The target is the molybdopterin synthase sulfur carrier subunit from Planctomycetota.

Target sequence: MKLTLEWMSQLRVAAGTALQVLDCPDGVHLTEALEQAIAELPDDRSEALRPLVLVDGRRVSALLVALDGVQVLTDGNPELRPGSTLVLSSPIAGG

Starting nanobody: EVQLVESGGGLVQPGGSLRLSCTASGMDSDYISVGWYRQAPGNQRELAATIIGYFRELYADSVKGRFTISRDKNTVYLQMNSLKPEDTAVYYCHLIILISDDDLEDYWGQGTQVTVSS

In silico complex, binder last:
Amino acid sequence: MKLTLEWMSQLRVAAGTALQVLDCPDGVHLTEALEQAIAELPDDRSEALRPLVLVDGRRVSALLVALDGVQVLTDGNPELRPGSTLVLSSPIAGG
Amino acid sequence: EVQLVESGGGLVQPGGSLRLSCTASGMDSDYISVGWYRQAPGNQRELAATIIGYFRELYADSVKGRFTISRDKNTVYLQMNSLKPEDTAVYYCHLIILISDDDLEDYWGQGTQVTVSS
Repeated sequence: MKLTLEWMSQLRVAAGTALQVLDCPDGVHLTEALEQAIAELPDDRSEALRPLVLVDGRRVSALLVALDGVQVLTDGNPELRPGSTLVLSSPIAGG
Repeated sequence: EVQLVESGGGLVQPGGSLRLSCTASGMDSDYISVGWYRQAPGNQRELAATIIGYFRELYADSVKGRFTISRDKNTVYLQMNSLKPEDTAVYYCHLIILISDDDLEDYWGQGTQVTVSS
């Protein structure tokens, strides 16, 4: 299934792109999608981005994740729907 | 203590307009997301609109083109135009703040009723 990730602010700088399109397995959960997104980037970008996004297989607690058109998450690891857009922001760097 | 004060709800005919407001106070830091969810009787609470930071607006598909969210300091507004009976719900202000360098916390308003009826 297709997902779109929008990396905001410092996450965009670390990722080297504002938008990333993923082709994920059906029924993928948020953390698995984030892991795949990071792994698909060039090694230097993956290294810079990972500590802002994932810790020990879980998303960083200060990472804001918005499921466009659905909800903004403070916690949880929901199953993603096909065609979802994730908007990702790290307030620590912005703030 | 964080407090949210909502206003602007009411009864309006189909095609009418309402403007909701939500003022946040009692915060030690700026909020990183503020928006509106709604809950119709018998339904789950669902996103209507939210703004991330100052500029990134997100909308439910069902309200795109009719609702506009905006932020002025600690007050968020939802301009609702071309209202339909399907927009009838309790609207809740939803605030996300960073309470430390590594934790997000969310807060909910008490809700304001919007009724769209002939």

All structures and changes in binding described here are computed, and none has been tested experimentally.

The first mutant, S33N/D102E, has lower predicted affinity than the starting nanobody, which remains the parent. In CDR1, Asn33 only grazes target Leu64 and Val72, as serine did. In CDR3, Glu102 keeps a backbone hydrogen bond to target Ser61 but loses the one to Ala62. Binder Ile52 also trades target Met8 and Val87 for Ser89, suggesting a wider shift that either substitution could cause.

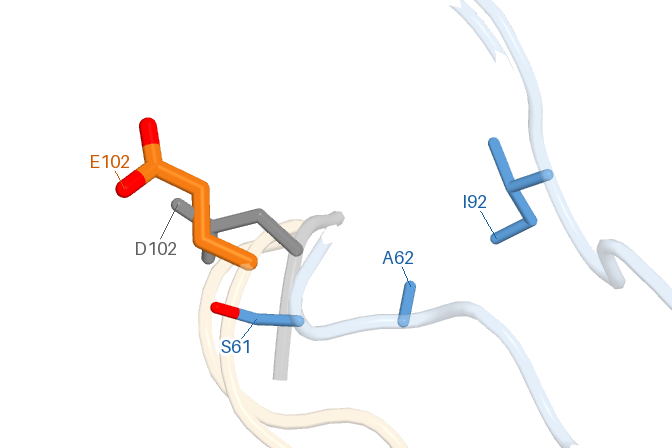
D102E beside target Ser61, Ala62 and Ile92, with the old side chain gray, the new one orange and target residues blue. Each close-up shows one of several predicted models, with close polar atoms joined by dashes; some don't hold up in repeat predictions, and the text doesn't count them.

Y59N leaves predicted affinity about the same and is not kept. This CDR2 tyrosine only brushes target Asp68 and Gly69, and asparagine still brushes Gly69, so the ring seems to contribute little.

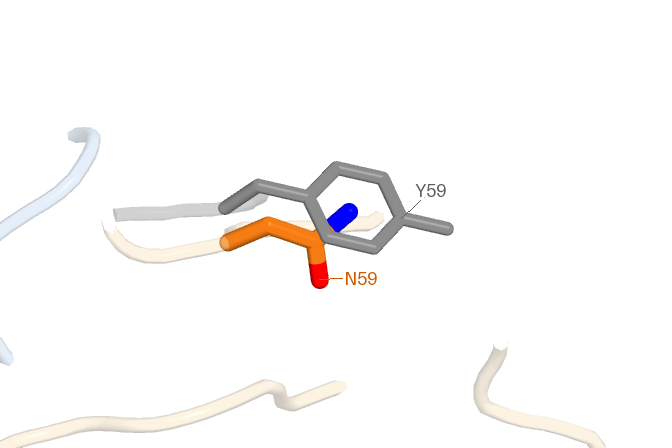
Y59N, with no target residue close enough to draw.

With I99E/L104I, predicted affinity is much lower. The mutant cannot be placed reliably on the target. In the parent's CDR3, Ile99 makes no steady contact, while Leu104 rests against target Ala62, Leu64 and Thr74. Isoleucine branches closer to the backbone and may fit that patch poorly, or the new charge may disturb the loop.

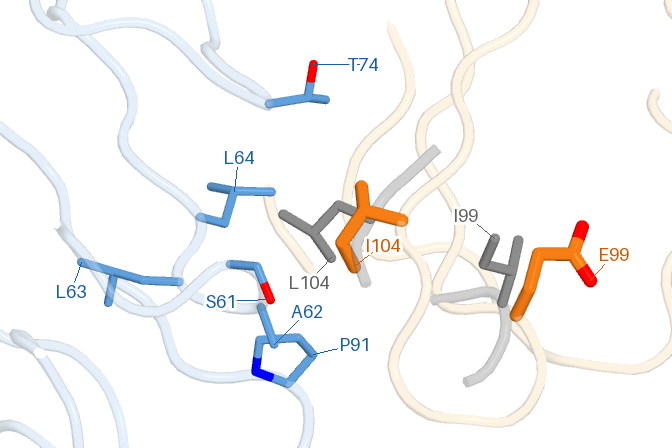
I99E/L104I laid onto the parent's pose, with target Ser61 to Leu64, Thr74 and Pro91.

I32V/I96V gives higher predicted affinity and becomes the parent. Val32 in CDR1 preserves the packing against target Leu64 and Pro91, while Val96 in CDR3 keeps target Thr74 but gives up Leu64 and Val72. Smaller side chains might ease crowding, but the contacts alone do not explain the gain.

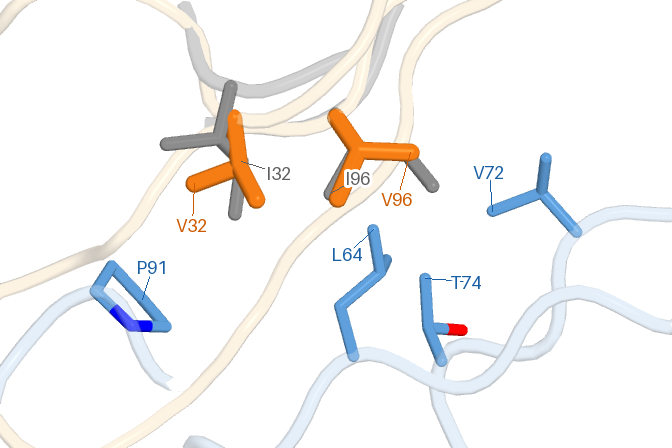
I32V/I96V with target Leu64, Val72, Thr74 and Pro91.

Predicted affinity is far lower for V32E/L104I, and no dependable binding mode emerges. Glutamate puts a charge where binder Val32 met the nonpolar target residues Leu64 and Pro91, which could be costly. L104I has now appeared in two large losses, though never alone, so its share is uncertain.

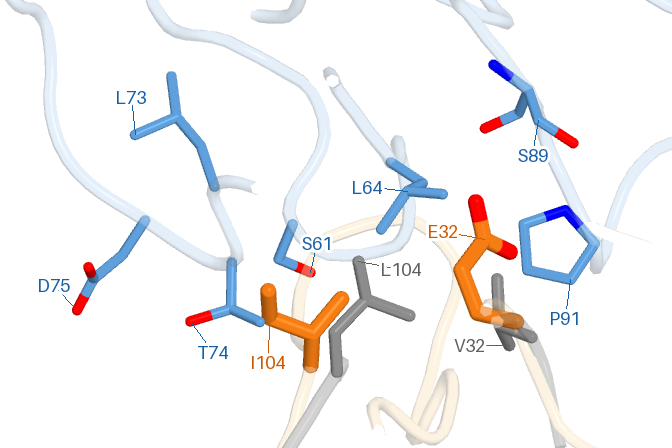
V32E/L104I laid onto the parent's pose, with target residues including Leu64, Thr74 and Pro91.

For V32R/T50N, predicted affinity is essentially unchanged, and the parent stays. Arg32 gives up packing on target Leu64, keeps Pro91, and hydrogen bonds to Ser89 and the backbone of Ser89 and Ser90. In CDR2, Asn50 sits against target Val72 as threonine did. A more polar residue beside that valine may offset the new bonds.

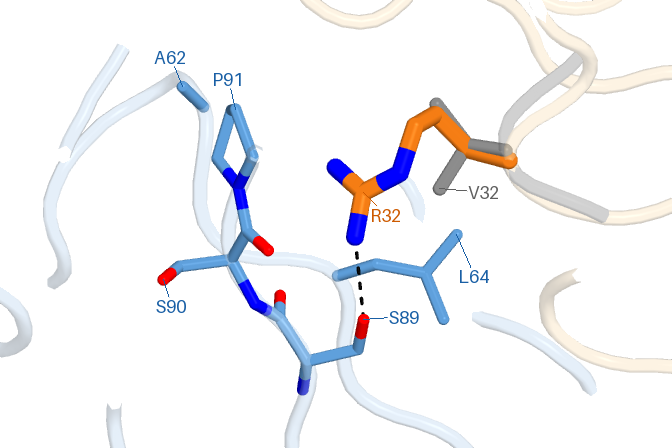
V32R with target Ala62, Leu64, Ser89, Ser90 and Pro91.

T50W makes predicted affinity much lower. The parent's small threonine fits against target Val72, whereas the tryptophan mutant finds no convincing placement. There is probably too little room for such a large ring.

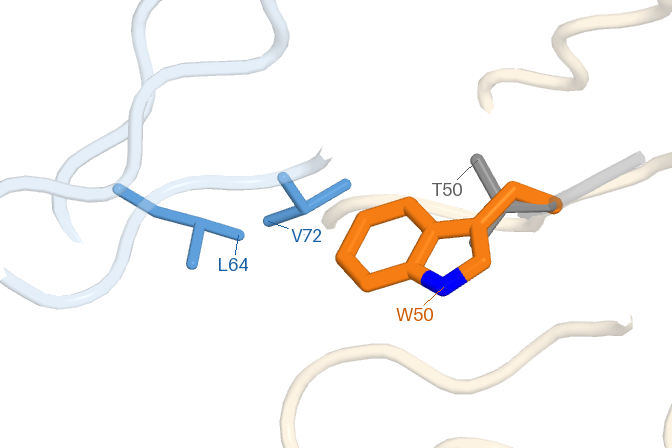
T50W with target Leu64 and Val72.

Predicted affinity is lower with D101V. This CDR3 position is peripheral: aspartate skims target Ile92, and valine skims Ala62. Nearby, however, binder Leu98 loses its packing on target Ala62, and binder Asp103 loses its hydrogen bond to target Ser61. The aspartate may help shape the loop for its neighbors.

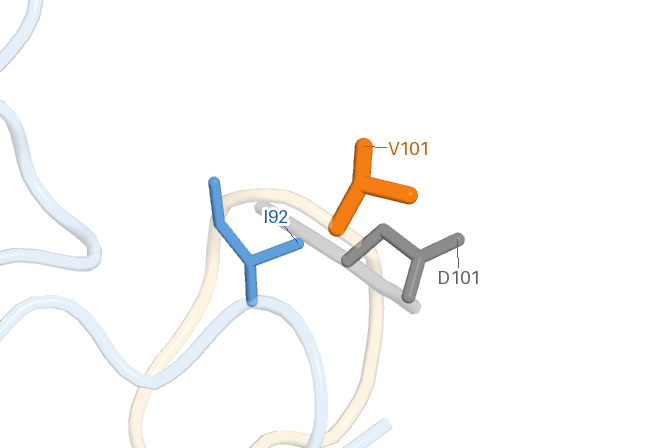
D101V with target Ile92.

The L58M/D106E mutant has higher predicted affinity and takes over as parent. In CDR2, Leu58 touched target Asp68 and Val87; the longer, flexible methionine lies across Ala66, Asp68, Gln71 and Val72. Binder Arg56 gains a salt bridge to target Asp68 and packing on Val87. In CDR3, Glu106 keeps the contact with target Thr74, while binder Leu104 loses it. The gains cluster in CDR2, but neither substitution is tested alone.

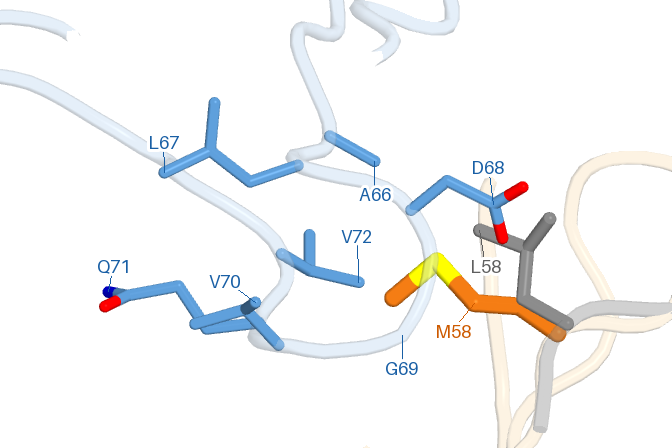
L58M with the target stretch from Ala66 to Val72.

I52V makes little difference to predicted affinity and is not carried forward. Ile52 in CDR2 reaches target Met8, Leu64 and Val87, whereas the shorter valine retains only Leu64. This parent apparently tolerates the reduced hydrophobic packing.

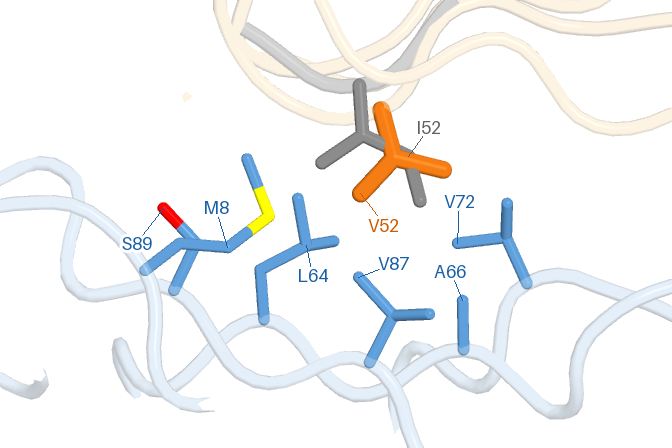
I52V with target residues including Met8, Leu64 and Val87.

T50F/R56M results in far lower predicted affinity, with no reliable model of the complex. Methionine cannot replace the salt bridges from binder Arg56 to target Glu6 and Asp68, and phenylalanine puts a bulky ring near target Val72, as tryptophan did. Either could account for the loss.

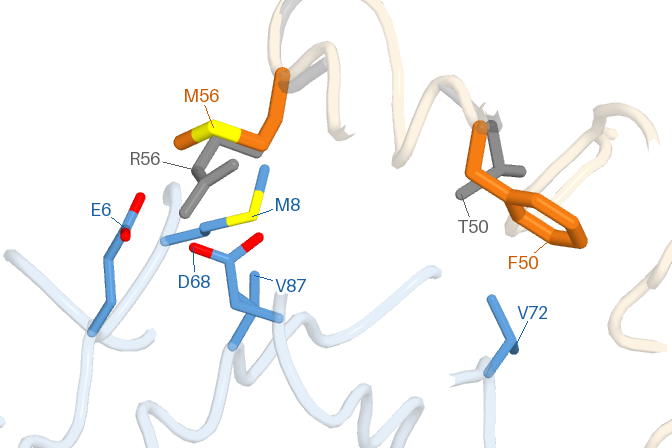
T50F/R56M laid onto the parent's pose, with target Glu6, Met8, Asp68, Val72 and Val87.

With S33G, predicted affinity is much lower. The serine only lightly touches target Leu64 and Val72, and glycine makes no steady contact. Elsewhere some packing is gained, but binder Arg56, Met58 and Leu98 lose their respective links to target Asp68, Gln71 and Ala62. Glycine's flexibility may loosen CDR1 and change how the nanobody sits.

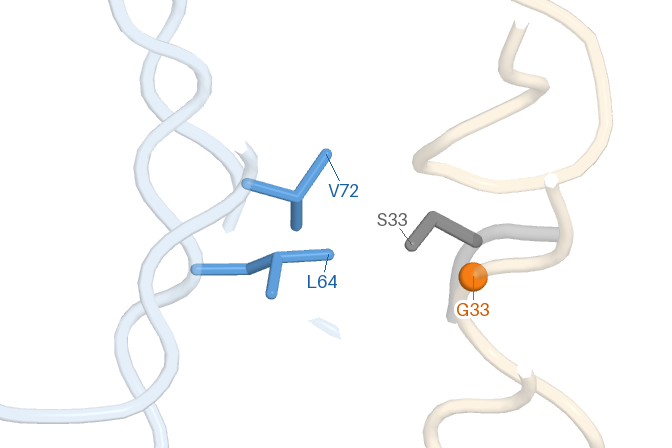
S33G with target Leu64 and Val72.

V32R on its own gives higher predicted affinity, and this mutant becomes the parent. Arginine exchanges valine's packing on target Leu64 for hydrogen bonds to Ser89 and the backbone of Ser90, while still resting on Pro91. Binder Ile52 also picks up target Ala66. Arginine's nonpolar stem and hydrogen-bonding tip seem well matched to this spot. T50N may have masked the benefit earlier, although the parent also differed then.

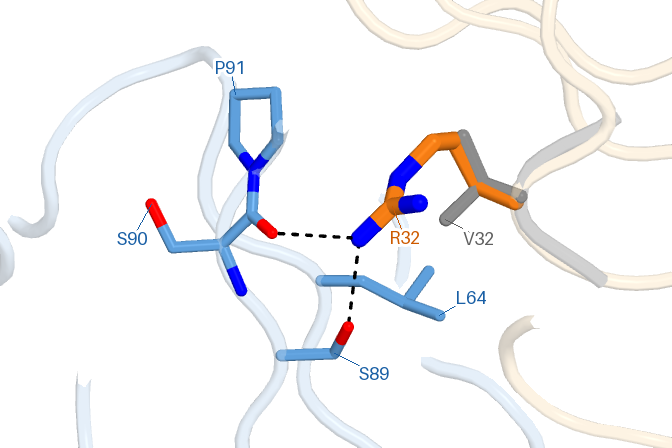
V32R with target Leu64, Ser89, Ser90 and Pro91.

For R56E/M58V, predicted affinity is far lower, and the binding mode becomes uncertain. Glutamate would face target Glu6 and Asp68, probably turning arginine's salt bridges into repulsion. Valine is also likely too short to cover target Ala66, Asp68 and Gln71 as methionine does.

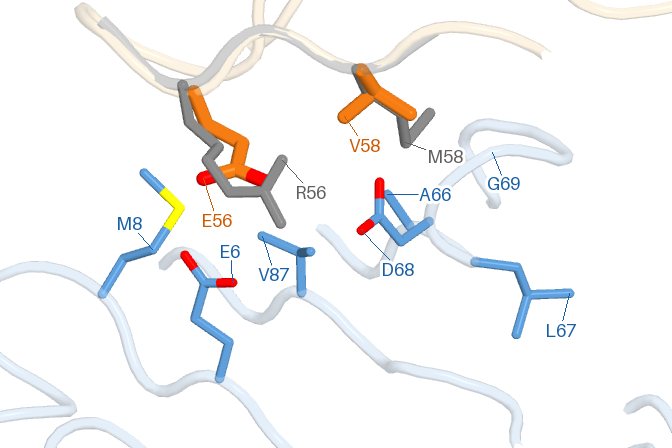
R56E/M58V laid onto the parent's pose, with target residues including Glu6, Ala66 and Asp68.

I52V, repeated on the current parent, makes predicted affinity much lower. Isoleucine here contacts target Met8, Ala66 and Val87, and the valine mutant has no trustworthy placement. Only V32R separates this parent from the one that tolerated valine. Arg32 may make the fit more dependent on binder Ile52, though the contacts do not show how.

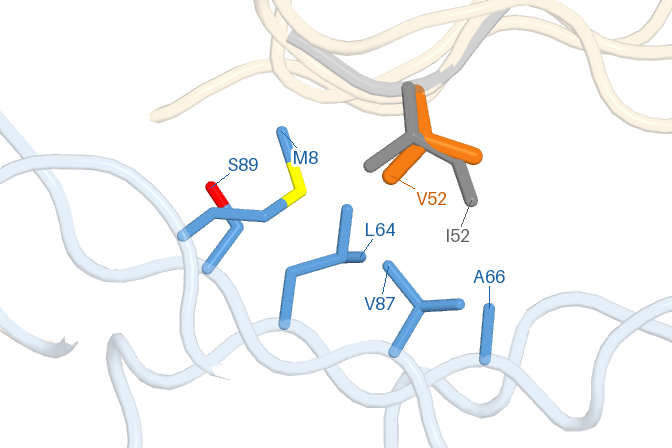
I52V laid onto the parent's pose, with target Met8, Leu64, Ala66, Val87 and Ser89.

Predicted affinity holds about level with D102S, which is not adopted. Serine preserves the hydrogen bonds to target Ser61 and Ala62, though binder Ile52 slips off target Ala66. Those bonds use the binder's backbone, which probably explains why the charge is dispensable.

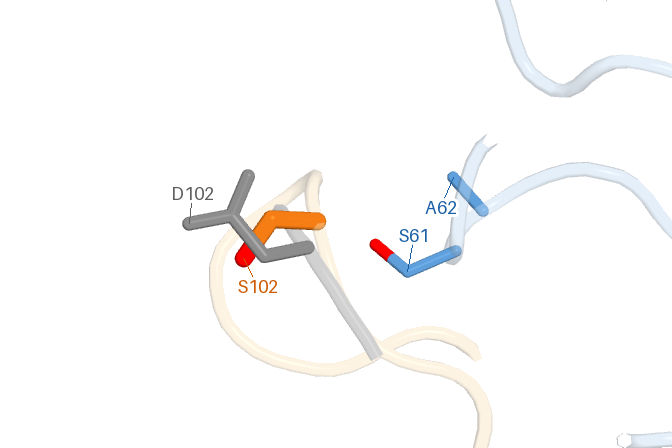
D102S with target Ser61 and Ala62.

The D101Q/E106D mutant has much lower predicted affinity and cannot be positioned with confidence. In the parent, Asp101 grazes target Ala62 and Glu106 lies against target Thr74. Aspartate at 106 reached Thr74 in earlier designs, and replacing Asp101 was unfavorable before, so suspicion falls on D101Q, though this pair cannot settle it.

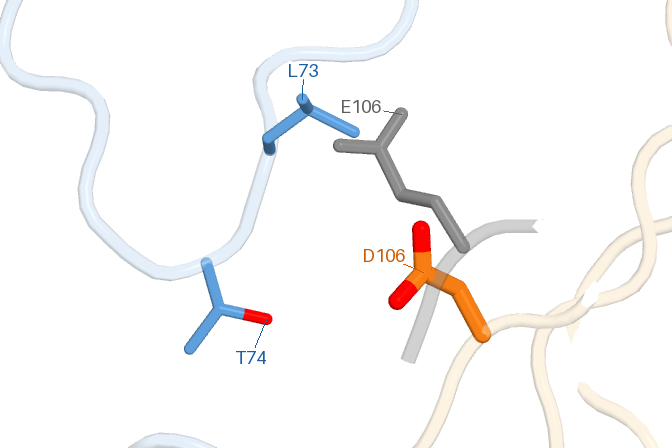
E106D with target Leu73 and Thr74.

The best design overall is I32R/L58M/I96V/D106E relative to the start, with much higher predicted affinity and a confidently modeled interface.

Final sequence: EVQLVESGGGLVQPGGSLRLSCTASGMDSDYRSVGWYRQAPGNQRELAATIIGYFREMYADSVKGRFTISRDKNTVYLQMNSLKPEDTAVYYCHLVILISDDDLEEYWGQGTQVTVSS

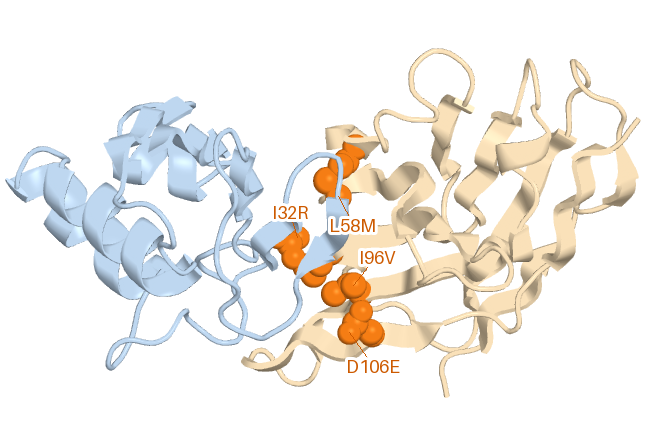
The final complex, with the target pale blue, the binder pale orange and side chains that differ from the start as orange spheres.

The predictions favor a binder that covers this target's nonpolar surface and pairs with the polar groups around it. In CDR1, that means arginine at 32, reaching target Ser89, Ser90 and Pro91. In CDR2, it means isoleucine at 52 against target Met8 and Val87, a positive arginine at 56 for target Glu6 and Asp68, and a flexible methionine at 58 across target Ala66, Asp68 and Gln71.

The favored CDR3 places Leu98 and Leu104 around target Ala62, with Val96 and Glu106 on target Thr74. Its backbone at 102 bonds to target Ser61 and Ala62, whether the residue is aspartate or serine. Framework Tyr37 and Leu47, never varied, cover target Gly69 to Val72.

On the binder, the predictions argue against bulky rings at 50, glycine at 33, shortening Ile52 and replacing Asp101. Paired substitutions also cast doubt on negative charge at 32 or 56 and on isoleucine at 104. Even residues with little target contact can matter, and a substitution tolerated in one parent needs checking again in the next.